Client: The target is a bacterial addiction module antitoxin: MPYDLRVDRQVIKDVGHLDPKIFRQVVTRILELGQNPRPHDSEELKAYRDPKVPGRKGFRADQGEYRVLYTVDEARKVVIVFRVAHRHEVYRVT

The starting nanobody, numbered sequentially rather than by an antibody scheme, is: QVQLVETGGGLVQPGGSLRLSCTASGFTIDFAILTWYRQAPGKQRELVAVIFGGGDRANYTDSVRGRFTISRDNTKNMVYLQMNSLKPEDTAVYYCNVGSSRSWGQGTQVTVSS

Modelled complex:
Amino acid sequence: MPYDLRVDRQVIKDVGHLDPKIFRQVVTRILELGQNPRPHDSEELKAYRDPKVPGRKGFRADQGEYRVLYTVDEARKVVIVFRVAHRHEVYRVT
Amino acid sequence: QVQLVETGGGLVQPGGSLRLSCTASGFTIDFAILTWYRQAPGKQRELVAVIFGGGDRANYTDSVRGRFTISRDNTKNMVYLQMNSLKPEDTAVYYCNVGSSRSWGQGTQVTVSS
Repeated sequence: MPYDLRVDRQVIKDVGHLDPKIFRQVVTRILELGQNPRPHDSEELKAYRDPKVPGRKGFRADQGEYRVLYTVDEARKVVIVFRVAHRHEVYRVT
Repeated sequence: QVQLVETGGGLVQPGGSLRLSCTASGFTIDFAILTWYRQAPGKQRELVAVIFGGGDRANYTDSVRGRFTISRDNTKNMVYLQMNSLKPEDTAVYYCNVGSSRSWGQGTQVTVSS
């Protein structure tokens, strides 16, 4: 079942400096999450604590050296991408 | 809910130009990943162009790079595709999308033919 896709404003900053090829790859990966929010290579972020909805799980999906961080609102069928980070960056908890 | 209406298609000769428009309603496009797809008869729908971010970061499939330009007008909630130097292989139905796998418009037909 397909989902709607929302992207947090911070993600605009996260992708703003990417090389054009990497930008295309990362954005394409994000779009694919709208069709399948739990691809088999996605991973749960066990330390994630959602600031708005207690207990909502966070996930990551990888694209090359970059990680797409997102949550899923199952009731509304919405994927919410909140960060794009290089694999060597420290994930931020909000 | 989200409704998308594509307009601006038509019959044009090779080398010609068209400007496609997409009106979105029920959804504010400001922070969305905005796209154009196309689908030729017997082929799968393919991503043509994407624009994301306030700095208008855009990317294109190789076959249209340098010829097509995606743009947006947030105040009108509209997405555009300027198509220049059109070729017969650009013939397809064109669809915009605002980051929704659930909502598609009817598309607009572009036919490039002598």

Consultant: All structures and effects discussed here come from computation, not from experiment.

Client: Is F52L+G53V predicted to leave binding intact?

Consultant: No, it is predicted to impair binding. In the binder's CDR2, F52 lies against target V7, V11, I12, V15, F23 and V27, whereas leucine here keeps only F23. Position 53 makes no lasting contact either way. Lost hydrophobic coverage may matter, but neither substitution is tested alone.

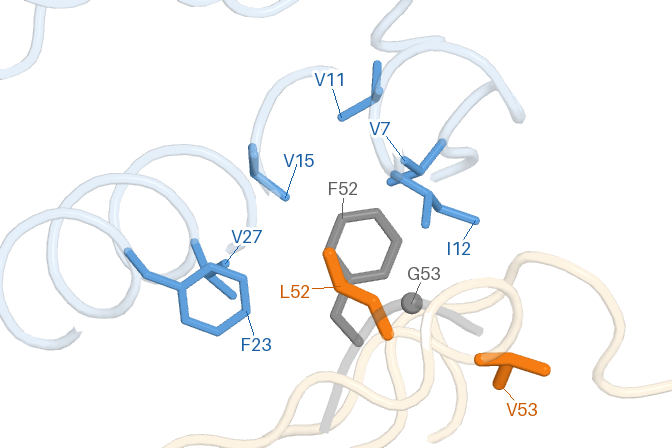
F52L+G53V near target V7, I12, V15 and F23, with old side chains gray, new ones orange and target residues blue. Here and below, any dashes link polar atoms that lie close in one sampled model; the text follows the consensus of the predictions, so the two can differ.

Client: What is the expected outcome of G99P relative to the current lead, still the starting design?

Consultant: Likely much weaker binding. G99 in CDR3 forms a backbone hydrogen bond with L5 on a target strand. Proline touches L5 but loses that bond, plausibly because it lacks an amide hydrogen and restricts the backbone.

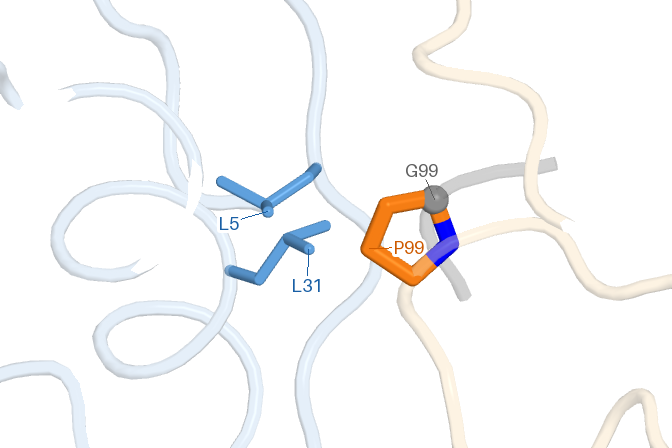
G99P beside target L5 and L31.

Client: Suppose we introduce G54E. What happens to binding?

Consultant: Predicted binding stays put, so the current lead stands. Glycine grazes target I12 and glutamate rests against it, with no evident benefit from the added contact.

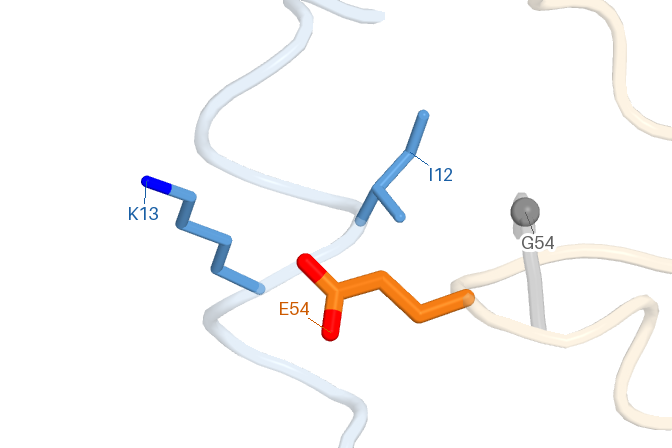
G54E beside target I12 and K13.

Client: Is the G53S+R57V design a stronger binder?

Consultant: No, it is predicted to be weaker. R57 in CDR2 hydrogen-bonds to the target backbone at V15, G16 and L18. Valine touches target G16 and F23 but cannot supply those bonds, a plausible cost. Binder F52 also loses target V11, and S53, though making no stable contact, could contribute.

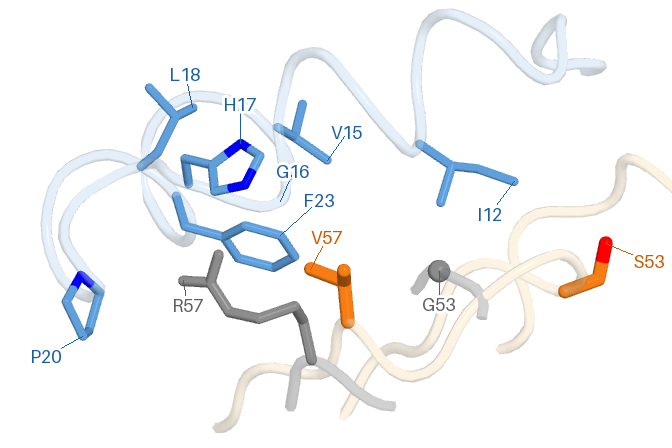
G53S+R57V near target V15, G16, L18 and F23.

Client: If we swap in S101A, does the binder hold on any differently?

Consultant: Not really, according to the prediction. Alanine keeps this CDR3 position's contact with target P2 but drops its backbone bond to target Y3, which appears dispensable here.

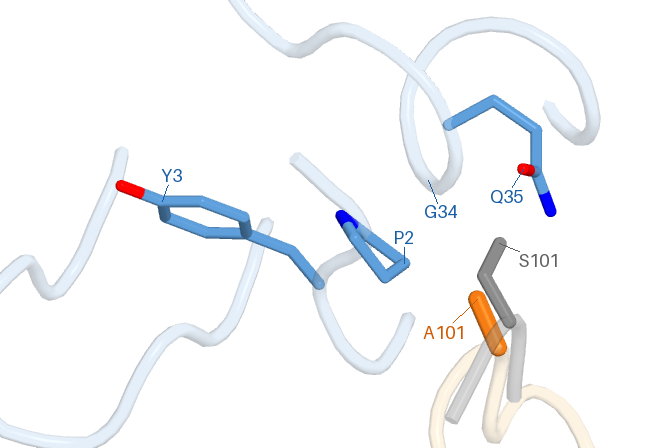
S101A beside target P2 and Y3.

Client: Is the predicted effect of R57T+G99A on affinity enhancing, neutral or detrimental?

Consultant: Strongly detrimental, with no reliable binding pose predicted. Both original residues bond to the target backbone, R57 around V15 to L18 and G99 at L5. Disturbing both may be too much, though their shares are unknown.

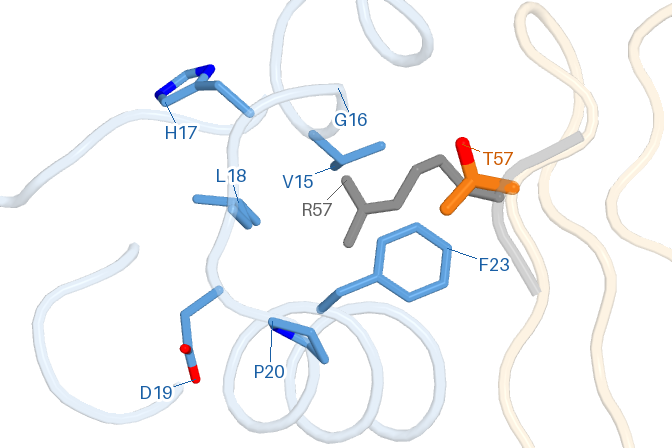
R57T near target V15, G16 and L18, with the variant overlaid on the earlier design's pose.

Client: Should T35V+S100G leave binding intact?

Consultant: No, modelled binding falls sharply. Valine preserves T35's contact with target L31, but glycine gives up S100's hydrogen bond to target D4. Binder S101 also loses target P2, and binder R102 its bond to the target's R76 backbone. That suggests a loosened CDR3, without clearing T35V.

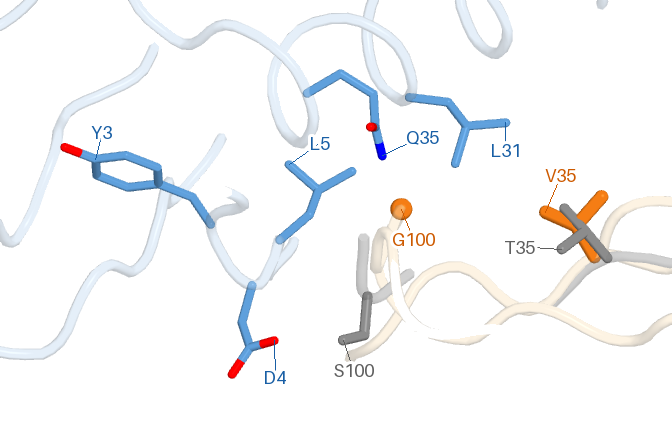
T35V+S100G near target D4, L5 and L31.

Client: What should we expect from I33E+S101D against the current lead?

Consultant: Likely far weaker binding, and no dependable pose emerges. I33 in CDR1 sits against the target's hydrophobic V7, I30 and L31, where burying a charge should be costly. Aspartate replacing S101, which contacts target P2 and Y3, may add to the damage.

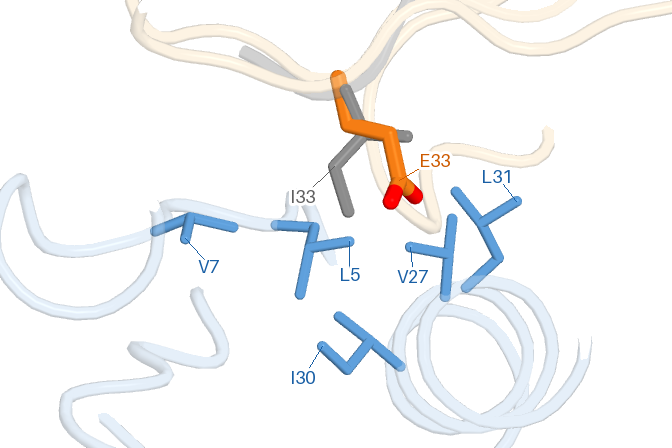
I33E near target V7, I30 and L31, with the variant overlaid on the earlier design's pose.

Client: What happens with I33H alone?

Consultant: Predicted binding drops steeply, again without a credible pose. This isolates position 33: a polar ring seems a poor replacement for isoleucine against target V7, I30 and L31.

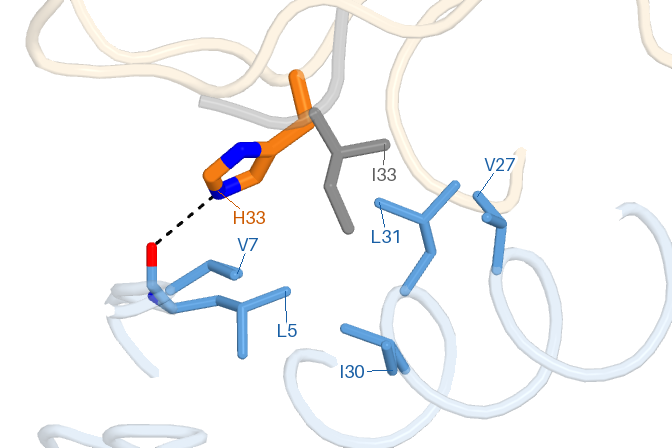
I33H near target V7, I30 and L31.

Client: Does I33L+S100F make a stronger binder?

Consultant: No, a weaker one in the prediction. Leucine keeps target V7 and L31 but misses I30. Phenylalanine trades S100's bond to target D4 for packing on P2, L5, G34 and Q35. Binder R102 gains a backbone bond to target D4, but the G99 bond to target L5 and N59 bond to target P20 disappear. The added packing apparently fails to compensate.

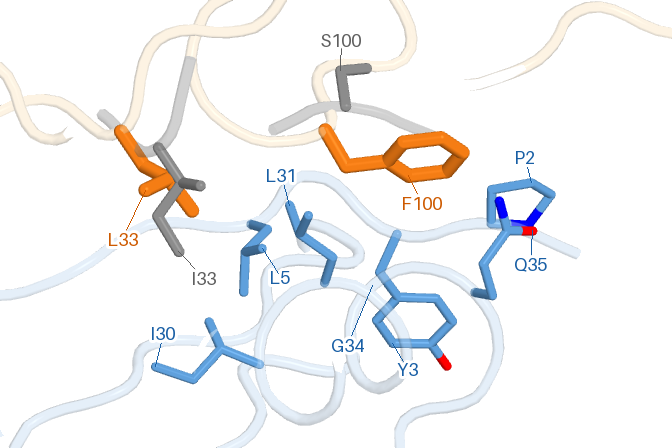
I33L+S100F near target P2, L5, I30, L31 and Q35.

Client: Does swapping in T35W+G54L change the binder's hold?

Consultant: Yes, it is predicted to lose much of its hold, with no trustworthy pose. Small T35 already touches target L31, so tryptophan may not fit. Leucine also adds bulk where G54 skims target I12, so the cause remains uncertain.

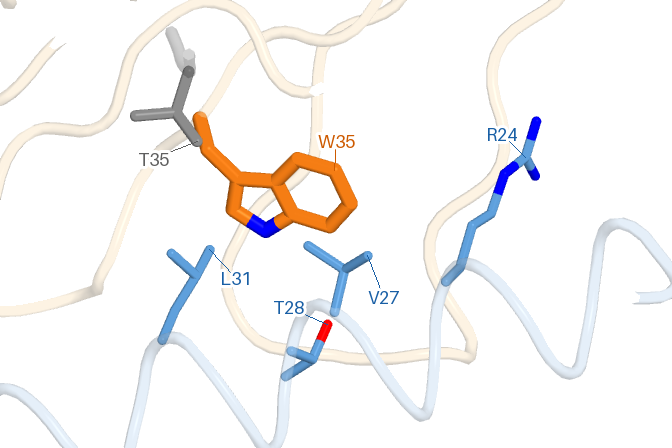
T35W near target V27, T28 and L31.

Client: How would you classify A58S: enhancing, neutral or detrimental?

Consultant: Enhancing, as computed, and it becomes the current lead. Both residues only brush target F23, and binder F31 loses its contact with target R9. The contacts do not explain the gain.

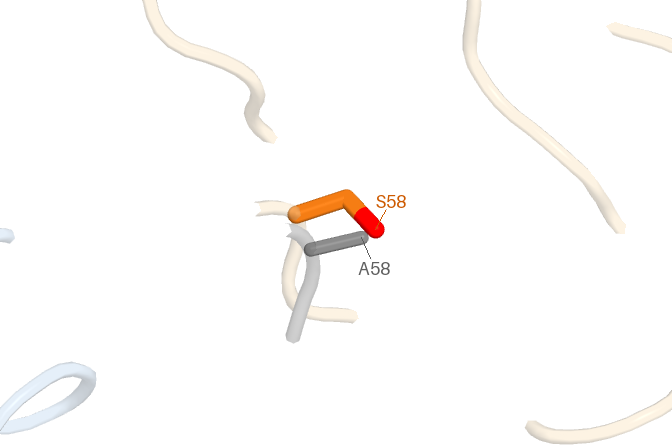
A58S, with no target residue close enough to draw.

Client: Does R57K+S58N leave that design's binding intact?

Consultant: No, predicted binding suffers. Lysine keeps target F23 and the backbone bond to L18, but loses those to V15 and G16; arginine's broader array of donors probably suits this site better. N58 still only skims target F23, while binder F31 regains target R9 but loses a backbone bond to V7.

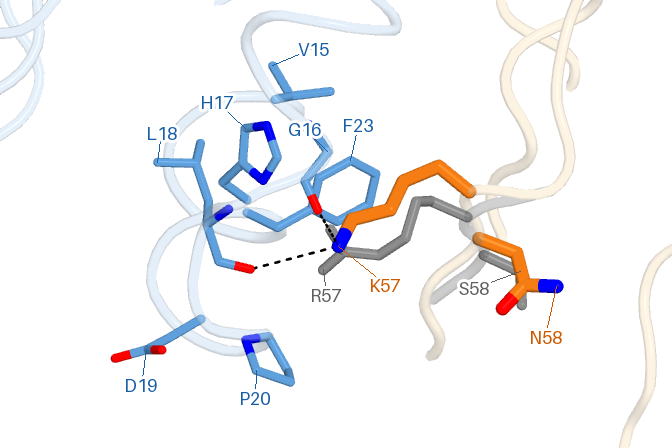
R57K+S58N near target V15, G16, L18 and F23.

Client: What is the expected outcome of F31W?

Consultant: Likely comparable to the current lead, which stays. Tryptophan keeps this CDR1 position's backbone bond to target V7 and adds contact with R9, but the larger ring brings no clear advantage.

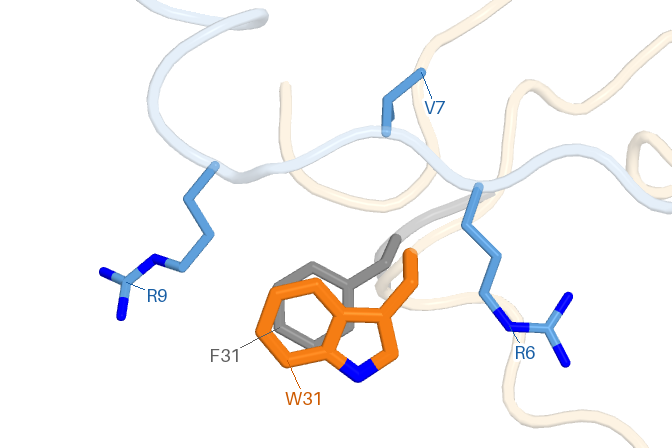
F31W beside target R6, V7 and R9.

Client: Suppose we introduce G55I. What happens?

Consultant: Predicted binding decreases. Isoleucine packs against target I12, which glycine hardly reaches, and binder F31 and L47 pick up target R9 and L31, respectively. These gains do not explain the decline; perhaps CDR2 needs glycine's backbone freedom here.

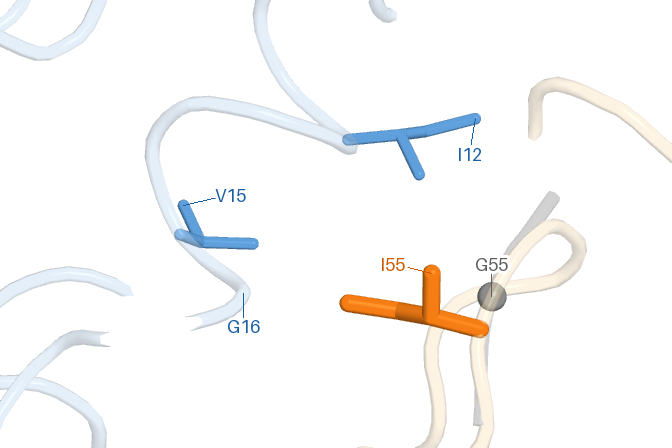
G55I near target I12, V15 and G16.

Client: Is A32G+F52L a stronger binder?

Consultant: Yes, it is predicted to be stronger and becomes the current lead. Binder position 52 gives up target V15, F23 and V27, keeping only I12. Position 32 has no stable contact before or after, but binder F31 takes over target R6 from F27, and I33 gains target L5. Glycine may let CDR1 settle differently. Since F52L also appears in a weaker design, its effect may depend on its companions.

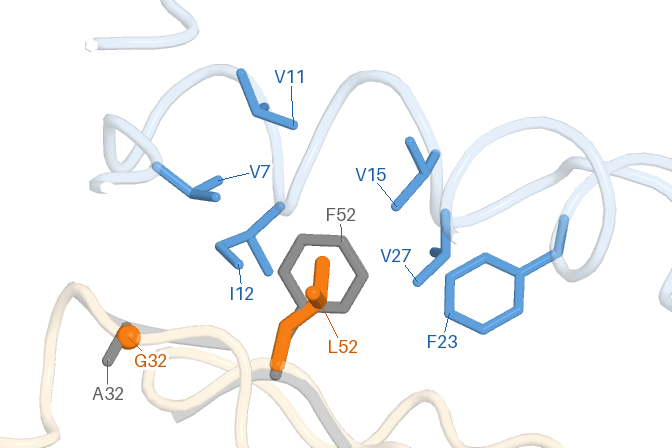
A32G+F52L near target I12, V15, F23 and V27.

Client: If we swap in F31D+N59T, does the hold change?

Consultant: Yes, it is predicted to hold on better, making this the current lead. Aspartate keeps the backbone bond to target V7 and adds a salt bridge to R6, a natural charge match. Threonine in CDR2 stays against target F23 and R24 but loses asparagine's bond to the P20 backbone. This design alone cannot divide the credit.

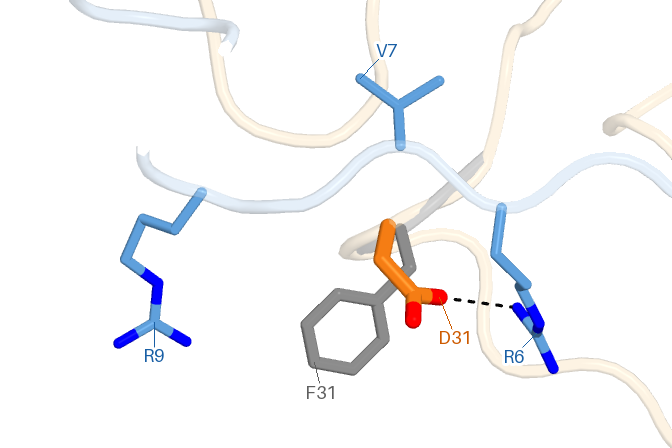
F31D beside target R6, V7 and R9.

Client: Is T59N enhancing, neutral or detrimental?

Consultant: Strongly detrimental in the prediction. The bond to target P20 returns, and binder I33 and L52 regain target V7 and F23, so the contacts do not explain it. The reversal does show that threonine matters here, perhaps because its compact, branched shape suits target F23 and R24.

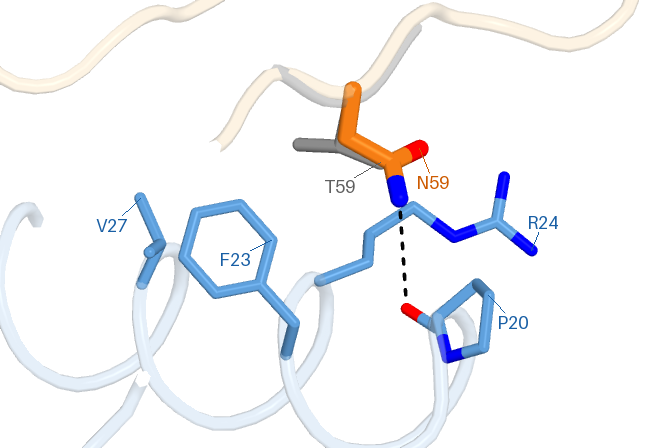
T59N near target P20, F23 and R24.

Client: Does D31F+R57V leave binding intact?

Consultant: No, it is expected to impair binding. Phenylalanine forfeits the salt bridge to target R6, and valine keeps F23 but loses the bonds to the target's V15 and L18 backbone. Binder S101 also loses its bond to target Y3. These polar losses probably outweigh some regained hydrophobic contact.

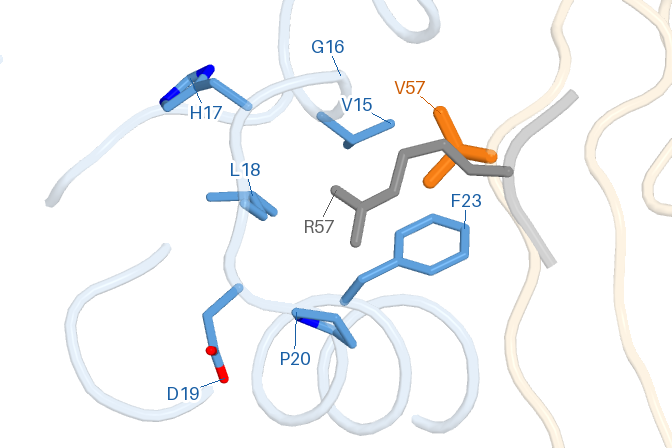
R57V near target V15, L18 and F23.

Client: Which design is best overall?

Consultant: The one carrying F31D+A32G+F52L+A58S+N59T. It is predicted to bind far better than the start, with a confidently modelled interface: QVQLVETGGGLVQPGGSLRLSCTASGFTIDDGILTWYRQAPGKQRELVAVILGGGDRSTYTDSVRGRFTISRDNTKNMVYLQMNSLKPEDTAVYYCNVGSSRSWGQGTQVTVSS

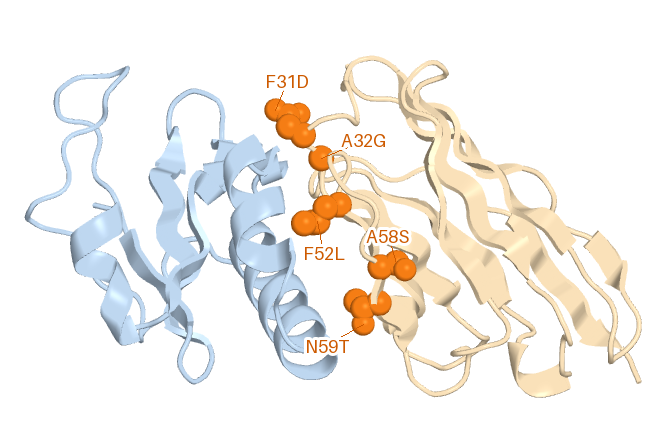
The final complex, with the target pale blue, the binder pale orange and side chains differing from the start as orange spheres.

Client: What does this target want from a binder?

Consultant: The predictions favor backbone pairing with the target's strand, from binder G99 to L5 and D31 to V7, supported by complementary charges: binder D31 with target R6, R102 with D4, and framework D62 with R24. Against the target's helices, they favor hydrophobic I33 on I30 and L31, small T35 on L31, V50 on V27, and threonine at binder position 59 on F23 and R24. Binder position 57 does best as arginine, bonding to the target backbone at V15 and L18. Binder S58 helps for unclear reasons, and G32 and L52 are supported only as a pair.

They argue against polar or charged residues at binder position 33, proline at 99, isoleucine at 55 and asparagine at 59. Replacing R57 or S100, or enlarging T35, also fares poorly, though only in combinations. Extra contact alone is no reliable guide to better predicted binding.